The starting design is a 65-residue minibinder that lays two helices against elongation factor P from the Parcubacteria group. Every structure and binding outcome described here comes from prediction, and none has been measured.

Target sequence: MYSMSDLKVGKIITHENAPYQIVKAEHSKQARSAAVLRTKMRNLITGQMLEQTFQSGDTAQEADLENIQVNFLYKDAANFVFMNNETYDQFELSAQAVGDDWRYIKEGEDVVVMFFEGKPVSLALPPKVDLKVTEAPPGVKGDSATNATKKVKLETGYEVDVPLFIKEGNMVRVNTESGEYVERVN

Starting design: QEEKEKKKKEFDKILKKIFQKVFNTYRKLMSLPFSEEIKESIHRIYIAIVKQLNKIREKFYKKLQ

This is the structural model for those sequences.
């Protein structure tokens, strides 16, 4: 059970029998009234946004979530397909539910999927992942040597800026929160 | 139609067993000390098999409709 002061960006609550993640939270206080918390929350099942205002003394139910390791099988134009490693049941996440996380998952690799009441709602990524560079242009020096980076394509299709010494076939570490290159692994 | 639902459930059971065997075999092969080149080939074969099995499932479901 969360109090108003516990409701920060990233928290997931149960609201009207659905999991909502707080994406924005702003405190507001009027001269003679108790403080209120104005939030924007995303329904993790439908993707719809909801604006919710909480008053002092209000509580919210913490969402009961389960993280399950599953195998990422493949994606098509609209859906990402996974398989539970223990039951072998297949399920999908929509491209909307995956969002930018497509950048960091490889077909055939185990990933963590967050479930709410038996329904898959989102990926739960580690803070960093290692990915192979599949396309890298030659480095261009001379024009911007002090800030020289180049854009490469990773095995997931994600394009990221890396130092000029990175070559096709290298493994690079990427931060899954920022999307930025961290270091060469090999 | 109740008969179509029975056929669908039976097919799903068979397919689930096939996916289980494919996945477990893939895991066993990837645990062996193969080179990265061989592991990449095993991975590609695994994904190709999974995609084909899903295509078969989709065709079977269309026939039941």
């Amino acid at each position: 059970m969360y109090s108003m002061s516990d409701l920060k960006v990233g928290k997931i609550i149960t609201h009207e029998n659905a999991p909502y993640q707080i994406v924005k939270a702003e405190h507001s206080k009027q001269a003679r009234s108790a403080a209120v918390l104005r939030t924007k929350m995303r329904n993790l099942i439908t993707g719809q946004m909801l604006e919710q205002t909480f008053q002092s003394g209000d509580t919210a139910q913490e969402a009961d979530l389960e993280n399950i390791q599953v195998n990422f099988l493949y994606k098509d134009a609209a859906n990402f397909v996974f398989m539970n490693n223990e039951t072998y049941d297949q399920f999908e996440l929509s491209a909307q539910a995956v969002g930018d996380d497509w950048r960091y998952i490889k077909e055939g690799e185990d990933v963590v999927v967050m479930f709410f009441e038996g329904k898959p709602v989102s990926l739960a990524l580690p803070p960093k992942v290692d990915l192979k560079v599949t396309e890298a242009p030659p480095g261009v020096k001379g024009d911007s040597a002090t800030n020289a980076t180049k854009k490469v394509k990773l095995e997931t299709g994600y394009e990221v800026d890396v130092p000029l010494f990175i070559k096709e076939g290298n493994m690079v570490r990427v931060n899954t929160e920022s999307g930025e290159y961290v270091e060469r692994v090999n | 139609q109740e008969e179509k639902e029975k056929k669908k459930k039976e097919f799903d059971k068979i397919l689930k067993k096939i996916f289980q065997k494919v996945f477990n075999t893939y895991r066993k092969l990837m645990s062996l000390p193969f080179s990265e080149e061989i592991k990449e080939s095993i991975h590609r074969i695994y994904i190709a098999i999974v995609k084909q099995l899903n295509k078969i499932r989709e065709k079977f479901y269309k026939k039941l409709q």

The site is a surface of strands and the loops that join them. On the binder's first helix, Phe23 sits among the target's Asn71, Met83, Asn85 and Tyr88, and Phe19 rests on Met83 and Gln90. Binder residues Lys16, Gln20 and Asn24 gather around the target's Tyr88, with Lys16 also reaching Asp89 and the backbone of Thr87. Further along, the binder's Arg27 forms a salt bridge with the target's Asp110.

On the second helix, the binder's Glu40 pairs with the target's Lys132, while His43 and Ile47 lie along the target's Glu107 and Gly108. The binder's Val50, Lys51 and Asn54 cover the target's Leu73 and Tyr74. Hydrogen bonds run from binder Tyr46 to target Asn71 and from binder Arg57 to target Gln90. This design is the running best at the outset, and each mutant is built on whichever design holds that place.

The mutant carrying Q20N, R27E and R57I is one to drop, as it is predicted to bind the target worse. It has no dependable pose, so only the old contacts can guide an explanation. Binder Gln20 leans on the target's Tyr88, Arg27 pairs with Asp110, and Arg57 hydrogen-bonds to Gln90. Glutamate at 27 would face a like charge, and isoleucine at 57 has no polar group to offer. Either could hurt, but the three replacements cannot be judged separately.

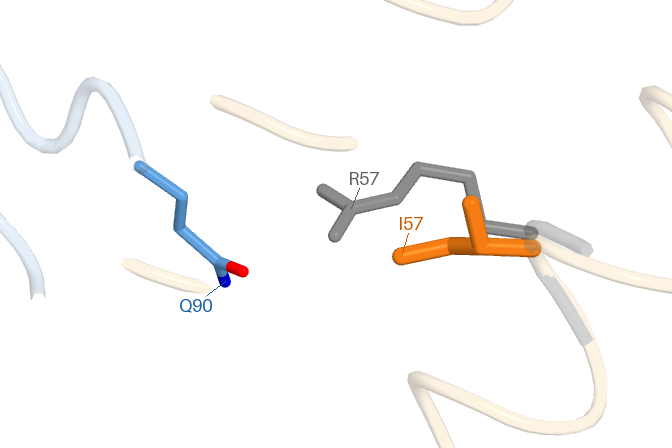
Close-up of R57I beside the target's Gln90, with the old side chain in gray, the new one in orange and target residues in blue. In every panel, a dashed line is a polar contact in that particular model; the text follows the consensus of the predictions, so the two can differ.

Following R27K, predicted binding to the target is reduced. The binder's Arg27 bridges to the target's Asp110, and with lysine there the complex no longer settles into a reliable arrangement. Lysine keeps the positive charge, though it is shorter and has fewer hydrogen-bond donors. That may matter in these particular surroundings, but the contacts do not establish a cause. Arg27 stays for now.

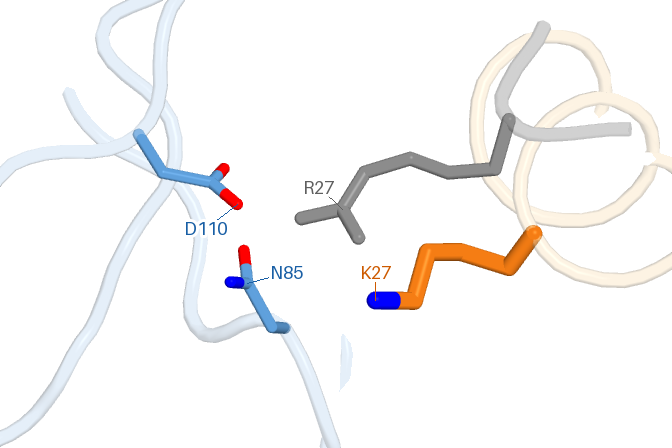
Close-up of R27K with the target's Asn85 and Asp110.

One would expect the F23Q mutant to bind about as tightly as the running best. Binder Gln23 keeps the contact with the target's Met83 and gives up the packing on Asn71 and Tyr88, but it now hydrogen-bonds to Asn85, as does the binder's Arg27. Nearby, binder Asn24 loses its bond to Tyr88. The target is partly polar here, so the new hydrogen bonds may make up for the missing ring. With nothing gained, Phe23 is retained.

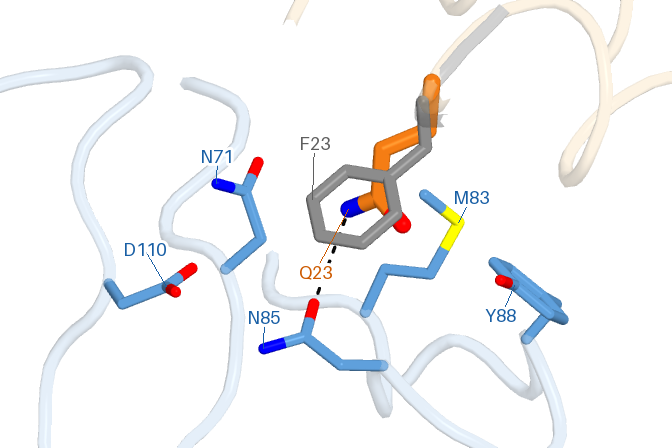
Close-up of F23Q among the target's Asn71, Met83, Asn85, Tyr88 and Asp110.

The binder with E40K is predicted to outbind the running best, and it takes over that place. The replacement removes the salt bridge from binder Glu40 to the target's Lys132, and Lys40 finds no lasting partner. Elsewhere on the second helix, His43 packs on the target's Glu107 in place of Gly108, and Ile47 comes onto Leu73. Binder Tyr46 also leaves Gly108, and Asn24 loses its bond to Tyr88. In this design it is the binder's Glu36, one turn away, that pairs with Lys132. The helix may simply seat better without the old bridge, although the contacts give no firm reason for the gain.

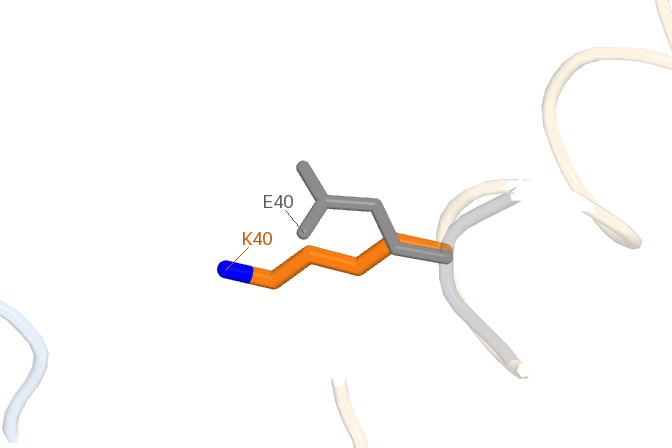
Close-up of E40K, with no target residue near enough to be drawn.

The E36Y mutant keeps its predicted affinity, more or less. The salt bridge from binder Glu36 to the target's Lys132 disappears, and the tyrosine makes no persistent contact. Binder Phe19 shifts from the target's Met83 to Tyr88, and Tyr46 loses its bond to Asn71. The pairing with Lys132 therefore seems to contribute little, as is common for salt bridges exposed to water. The replacement is not carried forward.

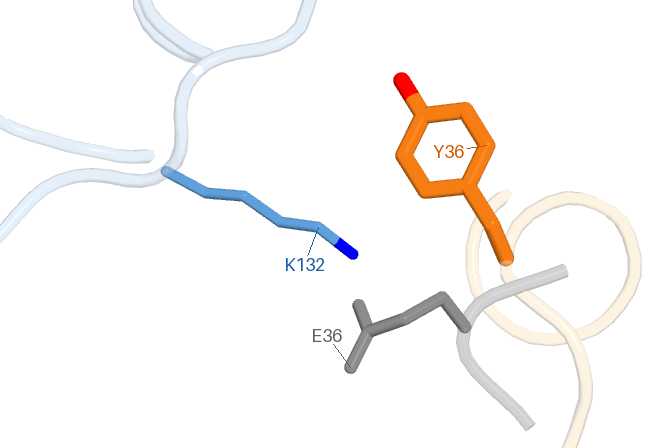
Close-up of E36Y with the target's Lys132.

The I47M mutant is a drop, with far worse modelled binding. In the running best, the binder's Ile47 packs against the target's Leu73 and Tyr74, whereas the mutant cannot be placed on the target with confidence. Methionine is also hydrophobic, but it is longer, unbranched and more flexible. The likely inference is that this patch needs the compact shape of isoleucine as well as its nonpolar character.

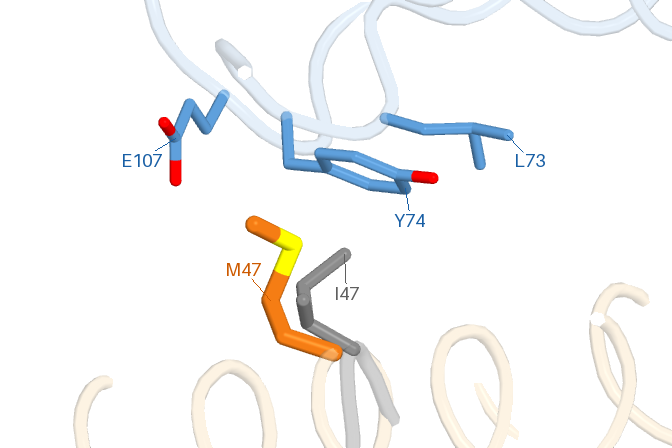
Close-up of I47M with the target's Leu73, Tyr74 and Glu107.

With F23L, computed binding is reduced, and the replacement is set aside. Binder Leu23 still touches the target's Asn71 and Met83 and adds Leu73, but it misses Asn85 and Tyr88. The binder also loses the Tyr46 bond to Asn71 and the Ile47 contact with Leu73, while its Lys39 comes close to the like-charged Lys132 of the target. Leucine offers neither the breadth of phenylalanine nor the hydrogen bonding of glutamine, which may be why it fares worse than both.

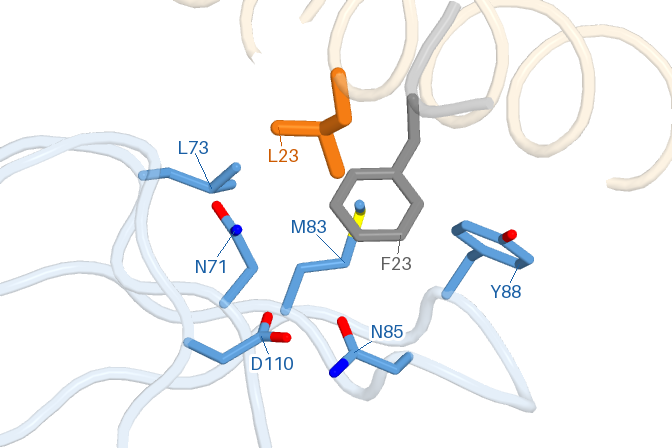
Close-up of F23L among the target's Asn71, Leu73, Met83, Asn85, Tyr88 and Asp110.

Combining E36Q, H43F and I47V gives a mutant expected to bind more weakly than the running best. Binder Gln36 only grazes the target's Lys132. Phe43 extends the packing of His43 from Glu107 onto Gly108, while the smaller Val47 holds Tyr74 but falls short of Leu73. Binder Tyr26 gains a hydrogen bond to the backbone of Gly108, and Tyr46 loses its bond to Asn71. The reduced coverage at 47 is a plausible cause, though it is not isolated here. None of the three is kept.

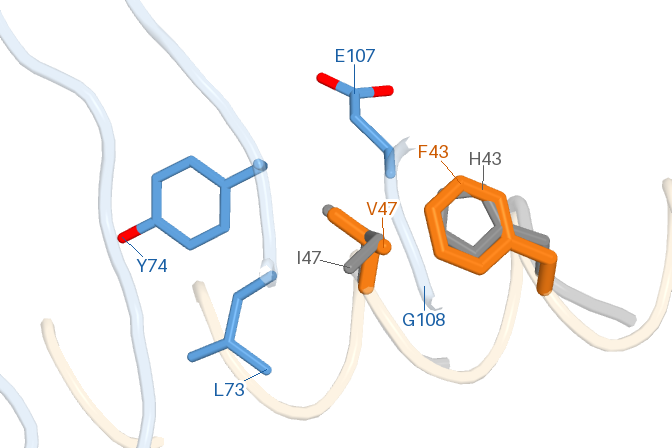
Close-up of H43F and I47V with the target's Leu73, Tyr74, Glu107 and Gly108.

The binder with F19L, K51Y and N54L is predicted to underperform the running best by a wide margin, and it is discarded. Before the change, binder Phe19 rests on the target's Met83, Lys51 lies against Tyr74, and Asn54 hydrogen-bonds to Tyr74 and Gln90. Leucine at 54 cannot make those bonds, and a ring at 51 might crowd Tyr74. The mutant yields no trustworthy pose, so both ideas remain conjecture.

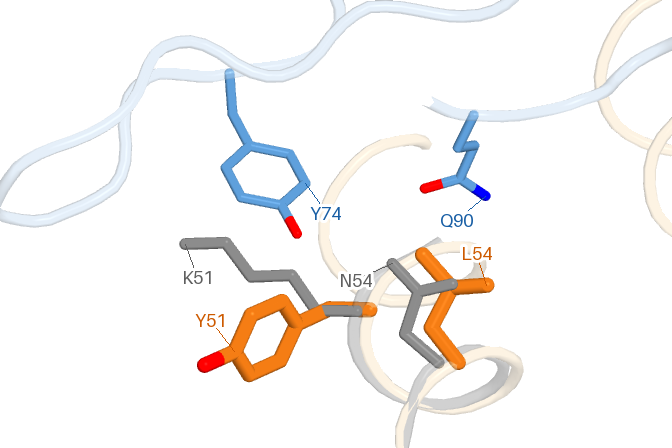
Close-up of N54L and K51Y with the target's Tyr74 and Gln90.

The mutant with Q20W, N24G and H43F loses a great deal of predicted affinity and is also rejected. Binder Gln20 packs on the target's Tyr88, Asn24 brushes the same ring, and His43 lies on Glu107. No convincing complex emerges after the replacements. Tryptophan may be too bulky beside Tyr88, and glycine tends to destabilize the middle of a helix, but the loss belongs to the set as a whole.

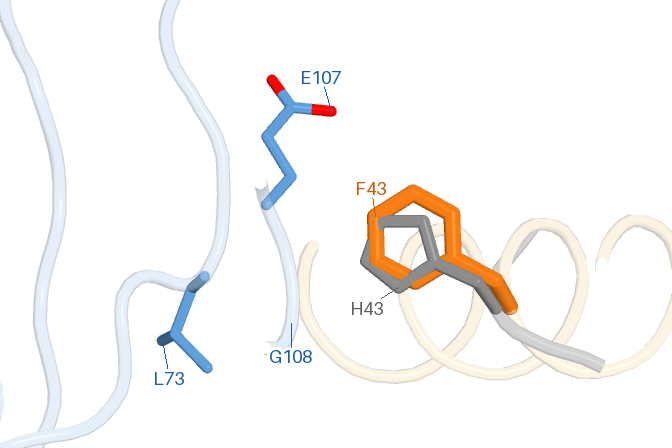
Close-up of H43F with the target's Leu73, Glu107 and Gly108.

The I47K mutant is predicted to bind worse and is dropped. Binder Lys47 still lies against the target's Tyr74 and gains a salt bridge to Glu107, but it abandons Leu73. The new charge pair apparently cannot repay the loss of close hydrophobic packing, which agrees with the earlier replacements at this position.

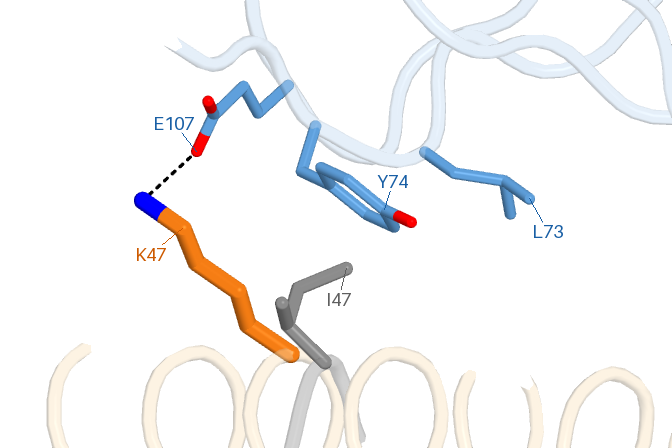
Close-up of I47K with the target's Leu73, Tyr74 and Glu107.

After R57H, modelled binding is essentially unaltered. In the running best, the binder's Arg57 only skims the target's Gln90, and the shorter histidine makes no steady contact at all. The binder's Phe19 contact with Met83 and its Tyr46 bond to Asn71 also lapse, at no evident cost. Position 57 appears peripheral, and the arginine stays.

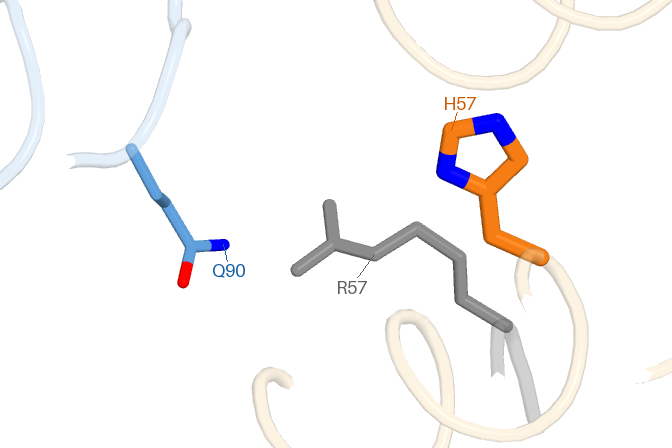
Close-up of R57H with the target's Gln90.

One would expect the R27M mutant to bind far more weakly than the running best. Methionine has the length to stand in for binder Arg27 but no charge to pair with the target's Asp110, and the predicted placement becomes unreliable. This suggests that the salt bridge at 27 matters much more than the one to Lys132. The replacement is not adopted.

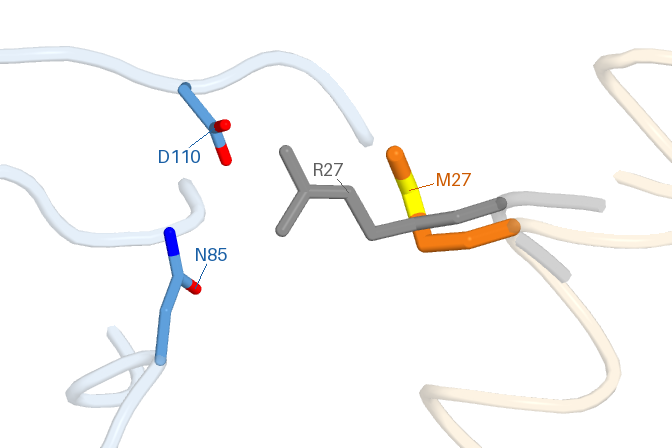
Close-up of R27M with the target's Asn85 and Asp110.

The binder with F19Y, Q20K and R27K outbinds the running best in the prediction, and all three replacements are carried forward. Binder Tyr19 packs on the target's Tyr88, where Phe19 rested on Met83. Lys20 keeps the Tyr88 contact, presumably through the hydrocarbon part of its side chain, and Lys27 preserves the salt bridge to Asp110. Closer packing around Tyr88 could explain the gain, though no single replacement can be credited. R27K alone was unfavorable in the starting design, so its effect seems to depend on the rest of the binder.

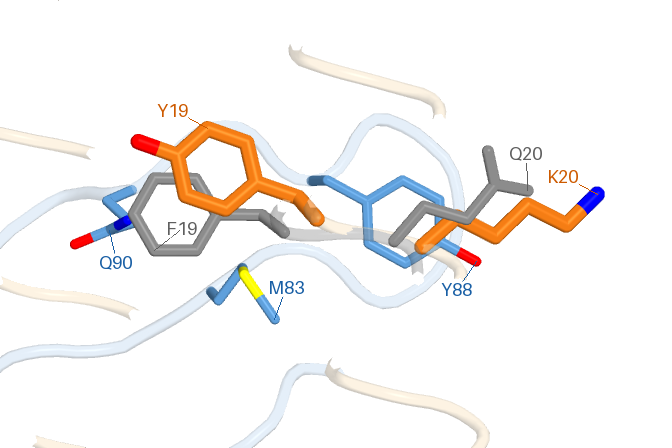
Close-up of F19Y and Q20K with the target's Met83, Tyr88 and Gln90.

The H43Y mutant gains a large amount of predicted affinity and becomes the running best. Binder His43 packs on the target's Glu107 and hydrogen-bonds to it. Tyr43 gives up that bond, spreads over both Glu107 and Gly108, and hydrogen-bonds to the backbone of Leu73. Binder Tyr26 also picks up a bond to the backbone of Gly108. Glycine has no side chain, so it leaves room for a flat ring to lie close. The Phe43 mutant with a defined pose showed the same packing and the same Tyr26 bond, which points to the hydroxyl's bond with Leu73 as the distinguishing feature. The comparison is imperfect, since Phe43 always came with other replacements.

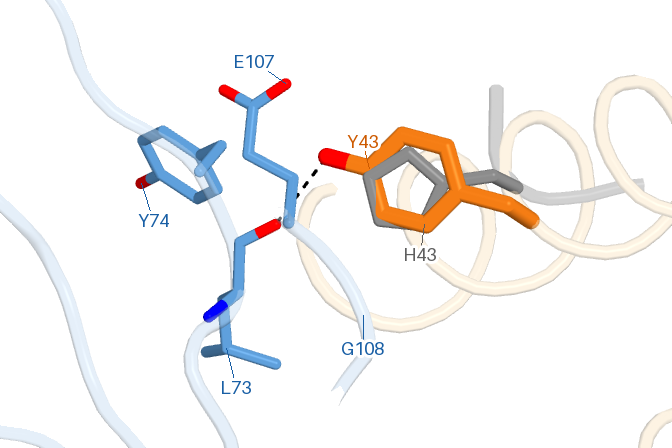
Close-up of H43Y with the target's Leu73, Tyr74, Glu107 and Gly108.

The mutant carrying K20N, I47E and N54H is a drop, predicted to bind far worse. It alters the binder residues that pack on the target's Tyr88, cover Leu73 and Tyr74, and hydrogen-bond to Gln90, respectively, and it has no well-defined pose. Glutamate at 47 would put a negative charge on a hydrophobic patch near the target's Glu107. That makes it a natural suspect, but the other two replacements may share the blame.

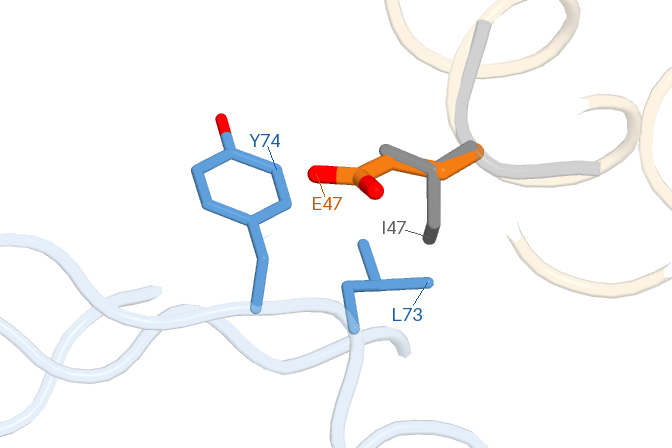
Close-up of I47E with the target's Leu73 and Tyr74.

The best design overall is the H43Y mutant, which differs from the start by F19Y, Q20K, R27K, E40K and H43Y. It is predicted to bind far better than the starting design, and its interface is modelled with confidence.

Final design: QEEKEKKKKEFDKILKKIYKKVFNTYKKLMSLPFSEEIKKSIYRIYIAIVKQLNKIREKFYKKLQ

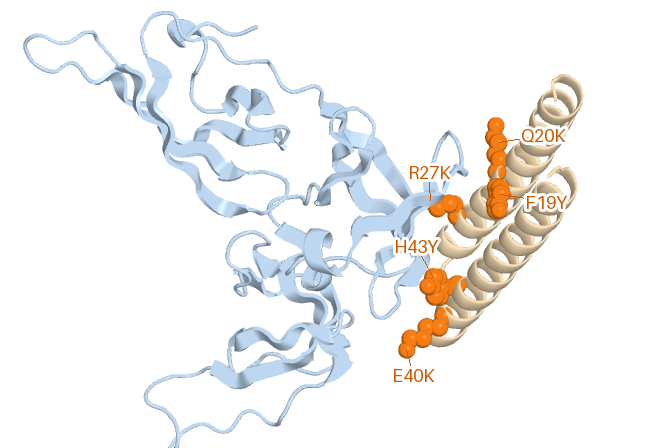
The whole final complex, with the target in pale blue, the binder in pale orange and the side chains that differ from the start as orange spheres.

For this target, the predictions favor a second helix anchored by tyrosine at binder position 43 and isoleucine at 47. The tyrosine covers the target's Glu107 and Gly108 and bonds to the backbone of Leu73, while the isoleucine fits against Leu73 and Tyr74. Every mutant that changed Ile47 fared worse. Binder Tyr26, Tyr46 and Asn54 add hydrogen bonds to the target's Gly108 backbone, Asn71 and Gln90, and Lys51 lies on Tyr74, though none of these was varied alone.

On the first helix, the predictions favor a positive charge at 27 facing the target's Asp110, with the choice of arginine or lysine depending on context. They also favor side chains that pack around the target's Tyr88, as Lys16, Tyr19, Lys20 and Phe23 do. Position 23 does about equally well with phenylalanine or with a glutamine that bonds to Asn85. Positions 36 and 57 look tolerant, and lysine is preferred to glutamate at 40 despite the lost bridge to the target's Lys132. The choices to avoid are a neutral or acidic residue at 27, leucine at 23, and a long, flexible or charged side chain at 47.